# Fitting a minibinder to an aromatic face and a strand edge

How does a small protein grip a surface that is partly oily and partly polar? Our target, a putative pterin-4-alpha-carbinolamine dehydratase from Bacteroidota, presents a helix rich in phenylalanines beside the edge of a strand. A partner has to cover the rings while pairing with backbone groups that would otherwise bond to water.

The target sequence: MKKLTTNEITEALKNLSGWALKDDMIEKTFTFGDFKEAFATMTHIAFECEKQNHHPNWENVYNSLTIKLSTHDADGVTQKDVDLAKSIDEIVG

The starting binder, 65 residues long: QIRIYQIDGILYVRANGEELVLNASQLTLKETQEGYLSFLESVYVENDEDMKAMISILKAPIAQA

Structure prediction before any mutation:
Amino acid sequence: MKKLTTNEITEALKNLSGWALKDDMIEKTFTFGDFKEAFATMTHIAFECEKQNHHPNWENVYNSLTIKLSTHDADGVTQKDVDLAKSIDEIVG
Amino acid sequence: QIRIYQIDGILYVRANGEELVLNASQLTLKETQEGYLSFLESVYVENDEDMKAMISILKAPIAQA
Repeated sequence: MKKLTTNEITEALKNLSGWALKDDMIEKTFTFGDFKEAFATMTHIAFECEKQNHHPNWENVYNSLTIKLSTHDADGVTQKDVDLAKSIDEIVG
Repeated sequence: QIRIYQIDGILYVRANGEELVLNASQLTLKETQEGYLSFLESVYVENDEDMKAMISILKAPIAQA
């Protein structure tokens, strides 16, 4: 899996909303109305992660979900991270 | 107070002073969800709406629509 350059990541992020490059990861924080909405959404995201065989680092505290994406084997951000980020945005809406 | 973390394929769920640790990279989604249910039942506190919501979501059949 090929690690993207900073320029490639920056260009890809222009097509996404609210994702930022940080510490060789792309990151976005989502806020929901309550925990039920956050967990239900996490469950939908989990099914998509299984479909793509790619899984985020994430943290949920009540109605807040922070998702961080990178590809461990590439030691950085790859197209798999960008693709999953796009799918996550579509799931959350 | 439920907190859910996933770091490098390891899932951590903290509730009511207890912690569940699962190797999500070696489990299917179904197996991971079964671990959630077992843990929540072990630490269940009556009238905890967040735990009720998790249990309800995890027991729901896979949606066909």

Every structure and effect here is predicted, and none rests on a binding measurement. Each round makes one edit to the parent, the best design so far, and is ranked against it.

## 1. Glutamine 6 to serine

We begin in the binder's first strand. Gln6 lies against the target's Trp58, pairs with its backbone, and hydrogen-bonds to the backbone of target Pro56.

For binding the target, serine presumably makes the design inferior to the parent, so we keep glutamine. No reliable pose emerges, but serine may be too short to fill the same role.

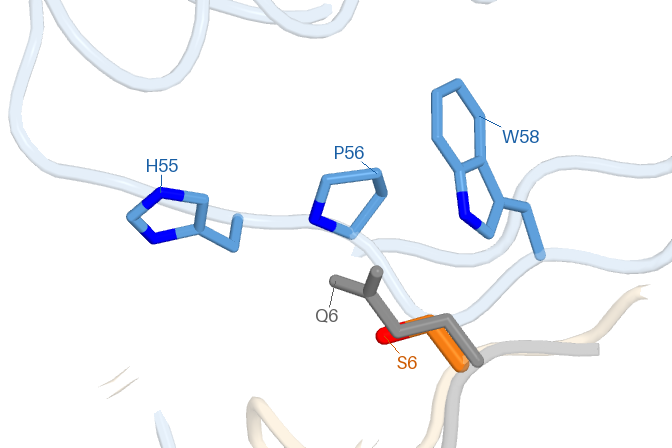
Glutamine 6 to serine near target His55, Pro56 and Trp58, with the old side chain gray, the new one orange and target residues blue. Here and below, any dashes link polar atoms that lie close in one sampled model; the text goes by what most predictions agree on, which may be fewer bonds.

## 2. Isoleucine 2 to valine

The binder's Ile2, in a loop, rests on the target's Phe35.

Our model estimates that valine diminishes binding, and the parent stays. The pose is uncertain, though a side chain one carbon smaller plausibly covers less of the ring.

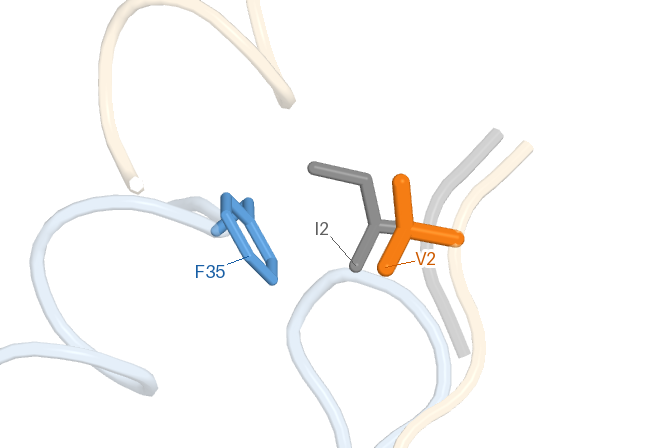
Isoleucine 2 to valine beside target Phe35.

## 3. Proline 61 to alanine

Pro61, in the binder's second helix, has no lasting contact with the target.

With alanine engineered in, the target is expected to find an essentially unchanged partner, and the edit is not kept. Ala61 reaches the target's Phe47, while binder Gln6 loses its bond to target Pro56. Gain and loss may cancel.

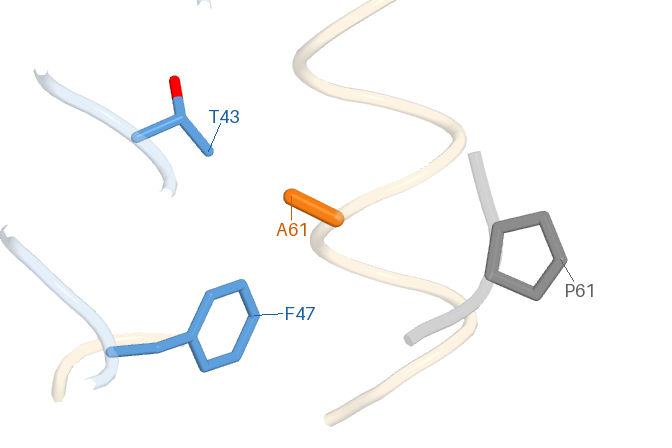
Proline 61 to alanine near target Thr43 and Phe47, with the old binder laid onto the new pose.

## 4. Tyrosine 5 to arginine

Back in the binder's first strand, Tyr5 leans on the target's Glu59.

The predicted effect on binding goes down as favorable, and Arg5 joins the parent. It leans on the same glutamate. A positive charge probably suits that acidic neighbor, although no salt bridge appears between them.

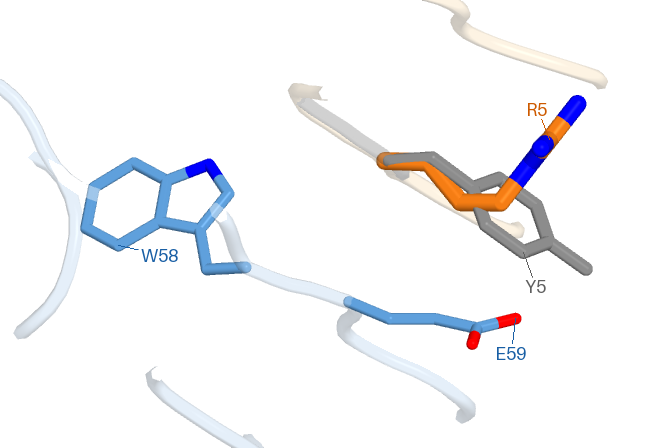
Tyrosine 5 to arginine beside target Trp58 and Glu59.

## 5. Isoleucine 7 to serine

Further along that strand, Ile7 only grazes the target's Asn57.

In the serine variant, predicted recognition is far poorer, so isoleucine stays. There is no dependable pose, and so faint a contact hardly explains the loss. Perhaps Ile7 supports the binder's own fold.

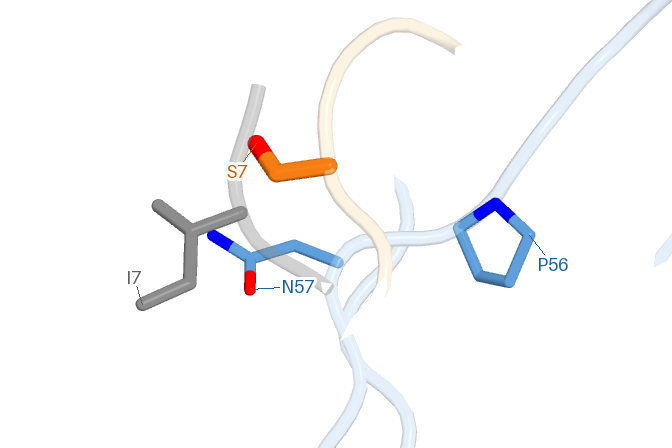
Isoleucine 7 to serine near target Pro56 and Asn57.

## 6. Alanine 53 to tyrosine

Ala53, in the binder's second helix, sits against the target's Lys36.

With tyrosine here, modelled recognition of the target is much poorer, and we keep alanine. The variant cannot be placed reliably. A large ring may simply not fit where the helices approach each other.

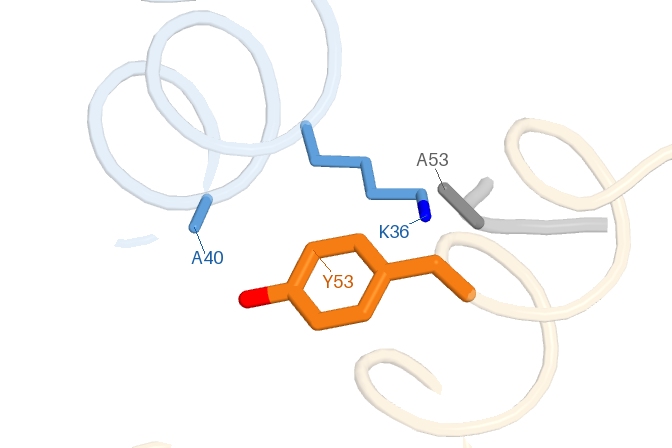
Alanine 53 to tyrosine near target Lys36 and Ala40.

## 7. Isoleucine 4 to arginine

From the binder's first strand, Ile4 nestles among the target's Phe35, Phe39 and Met42, and its backbone pairs with target Asn60.

As a binder, the arginine variant is presumably far inferior to the parent, and we drop it. No trustworthy pose results. The likely cost is forcing a charge into an oily cluster.

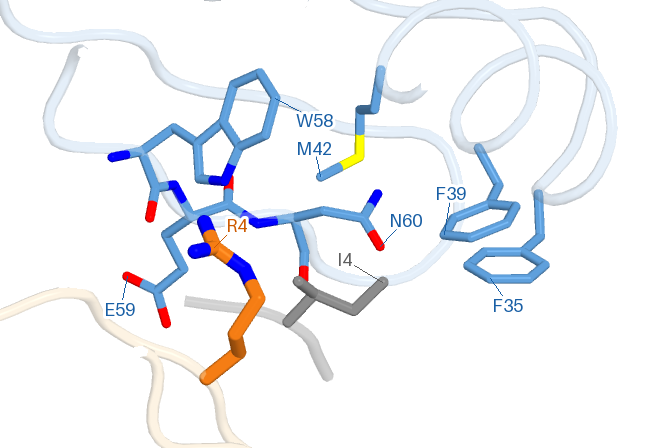
Isoleucine 4 to arginine near target Phe35, Phe39, Met42 and Asn60, with the variant laid onto the earlier design's pose.

## 8. Proline 61 to alanine

This second-helix edit returns, on a parent now carrying Arg5. The proline has no steady hold on the target.

Our model estimates that alanine boosts binding, and we carry it forward. Ala61 again meets the target's Phe47, this time with no contact lost elsewhere. Alanine may also suit the helix better. Notice that an edit's ranking can depend on its parent.

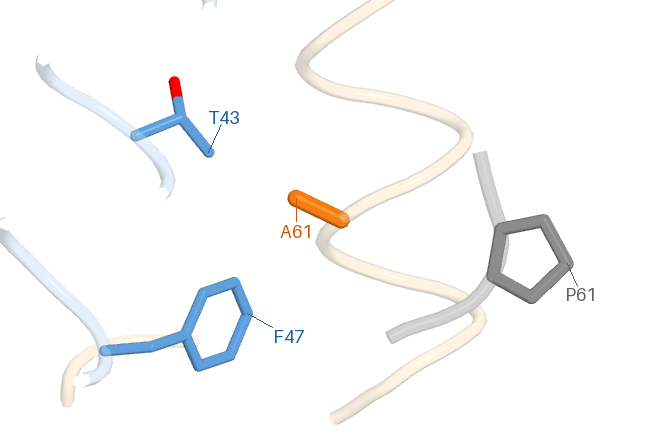
Proline 61 to alanine beside target Thr43 and Phe47, with the old binder superimposed on the new pose.

## 9. Glutamine 6 to valine

We return to the binder's strand, where Gln6 engages the target's Trp58 and Pro56.

Given valine, the target is predicted to find a far looser partner, so the parent stands. Val6 keeps both the backbone pairing and the packing with Trp58, but the bond to Pro56 is gone. A nonpolar side chain probably serves that backbone poorly.

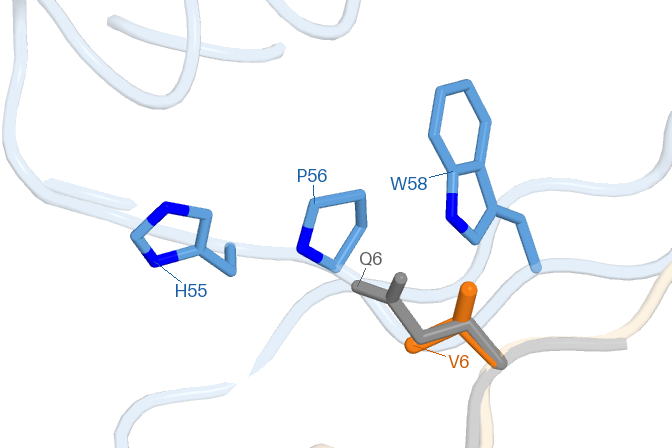
Glutamine 6 to valine near target His55, Pro56 and Trp58.

## 10. Glutamine 33 to phenylalanine

In the binder's first helix, Gln33 just brushes the target's Thr43 and Phe47.

The computed effect on binding is strongly favorable, and Phe33 enters the parent. The ring now packs against both residues, probably burying nonpolar surface that glutamine leaves exposed.

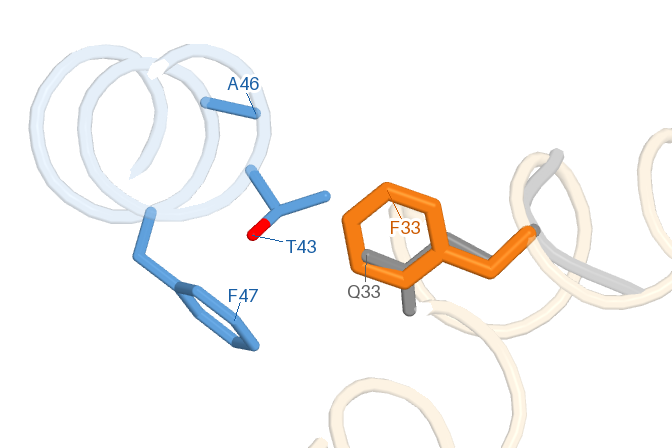
Glutamine 33 to phenylalanine near target Thr43, Ala46 and Phe47.

## 11. Isoleucine 2 to valine

On this newer parent, the binder's loop residue Ile2 still touches the target's Phe35.

We flag valine as probably looser than the parent in the model, and leave it behind. Val2 does reach Phe35, so the difference may lie in how fully it covers the ring.

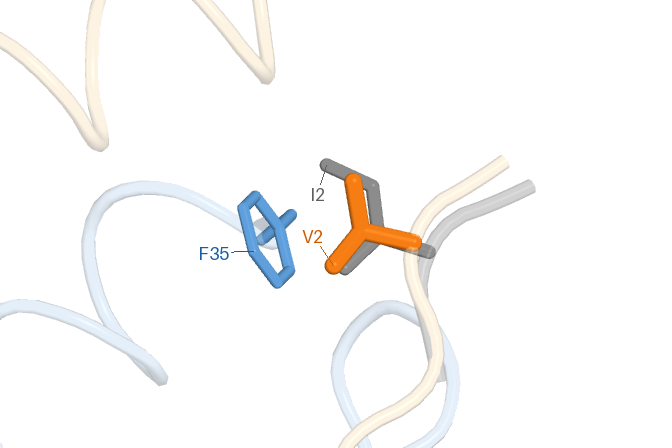
Isoleucine 2 to valine next to target Phe35.

## 12. Alanine 65 to glutamine

Ala65, the binder's last residue, lies in a loop against the target's Phe47.

In the glutamine variant, predicted recognition is intact but no better, so alanine remains. Gln65 touches the same ring, and a chain end probably has room for the extra atoms.

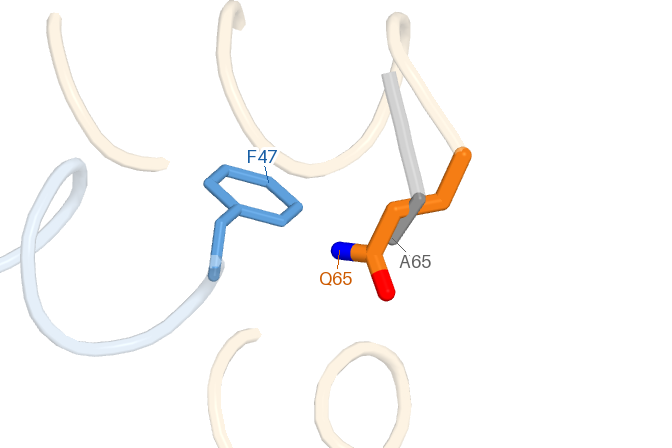
Alanine 65 to glutamine beside target Phe47.

## 13. Aspartate 50 to methionine

Asp50, in the binder's second helix, contacts the target's Phe35.

In terms of predicted binding, methionine is far inferior, and it is not kept. Met50 touches target Phe35 and Tyr62, but binder Ile2 loses its hold on Phe35. The longer chain may displace Ile2, or aspartate may have a structural role that methionine cannot fill.

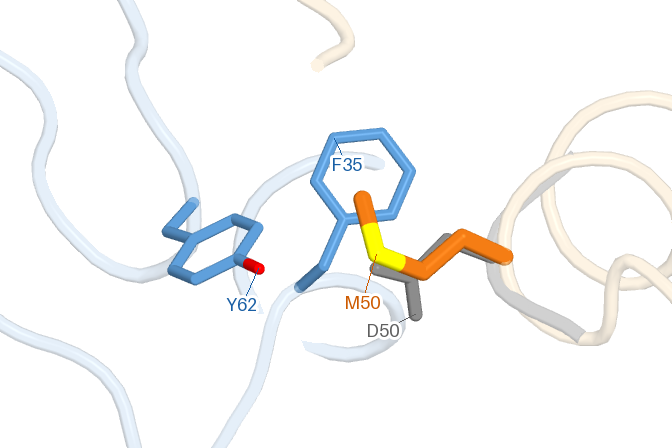
Aspartate 50 to methionine near target Phe35 and Tyr62.

## 14. Methionine 54 to leucine

One turn along that helix, Met54 spans the target's Phe35 and Phe39.

Our model estimates that leucine sharply diminishes binding, so methionine stays. Leu54 touches both rings too, and the contacts alone do not explain the drop. A flexible, unbranched chain may fit them better.

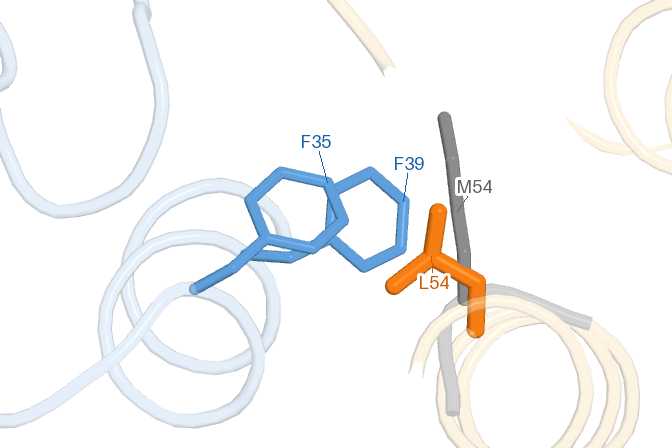
Methionine 54 to leucine beside target Phe35 and Phe39.

## 15. Glutamine 6 to tyrosine

Here again is the binder's strand residue Gln6, bonded to the backbones of target Pro56 and Trp58.

If tyrosine is built in, the target is expected to find a much looser partner, and we retain glutamine. Tyr6 preserves the Trp58 contacts, and binder Ile4 gains packing against target Asn60, yet the Pro56 bond disappears. Together with serine and valine, this suggests that the position prefers glutamine's reach and polar tip.

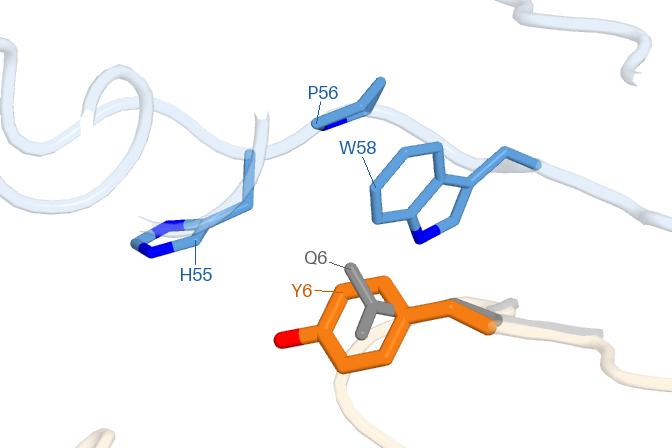
Glutamine 6 to tyrosine near target His55, Pro56 and Trp58.

## 16. Aspartate 50 to proline

We revisit the binder's second helix, where Asp50 meets the target's Phe35.

Proline's predicted effect on binding is strongly unfavorable, and the parent is unchanged. Pro50 scarcely reaches the ring. Both replacements disturb packing around Phe35 and remove a charge, and either change could matter.

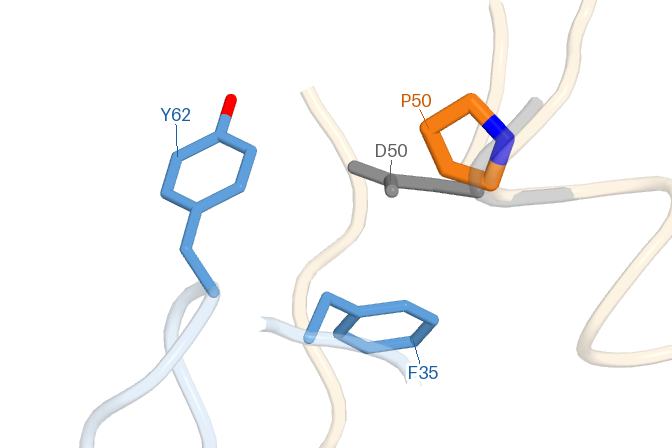
Aspartate 50 to proline near target Phe35 and Tyr62.

## 17. Tyrosine 36 to methionine

Tyr36, in the binder's first helix, rests against the target's Phe39.

We flag methionine as probably tighter than the parent in the model, and keep it. Met36 also rests on Phe39 and may adapt to it more easily, though the contacts do not explain the gain. Binder Gln6 actually loses its bond to target Pro56 and its packing with target Trp58, so those contacts cannot be the whole story at position 6.

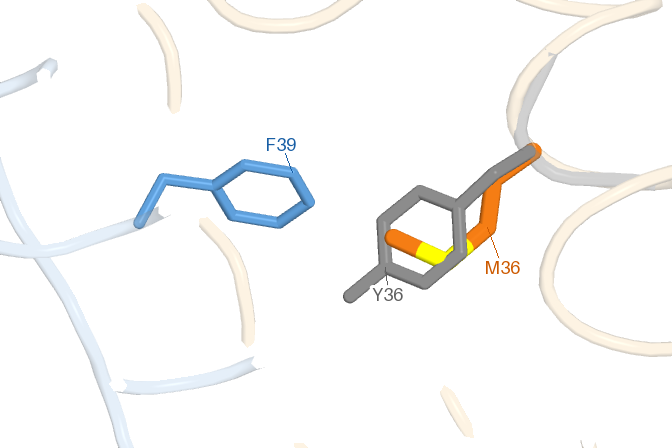
Tyrosine 36 to methionine beside target Phe39.

## What this target wants from a binder

The best design of the series carries Arg5, Phe33, Met36 and Ala61. It ranks far above the start in predicted binding, with a confidently modelled interface.

Its sequence: QIRIRQIDGILYVRANGEELVLNASQLTLKETFEGMLSFLESVYVENDEDMKAMISILKAAIAQA

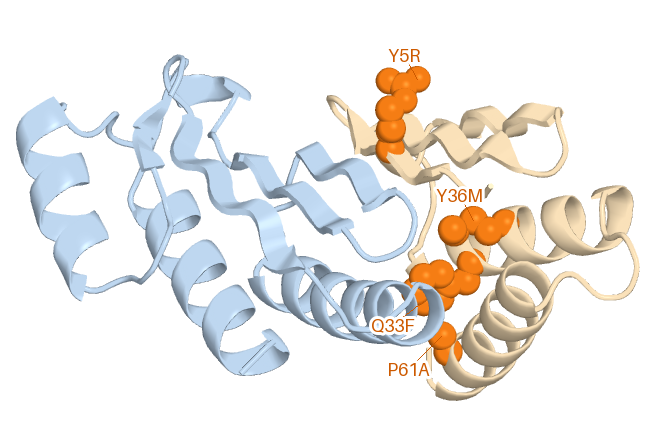
The final complex, with the target pale blue, the binder pale orange and side chains that differ from the start as orange spheres.

The predictions favor closely fitted nonpolar side chains over the target's rings. Around target Phe35 and Phe39, that means isoleucine at binder positions 2 and 4 and methionine at 36 and 54, supported by the untested Ile57 and Leu58. Around target Phe47, they favor phenylalanine at binder position 33 and, with Arg5 present, alanine at 61, alongside Leu29. Position 65 accepts alanine or glutamine.

Along the strand edge, the backbones of binder residues 4, 6 and 8 bond to target Asn60, Trp58 and Asn57. Glutamine is preferred at 6 and arginine at 5, beside target Glu59, which forms a salt bridge with binder Arg3 in the final model.

The predictions disfavor charge at binder position 4, bulk at 53, a shorter chain at 2 and leucine at 54. They also favor keeping Ile7 and Asp50, which seem to matter more than their modest contacts suggest.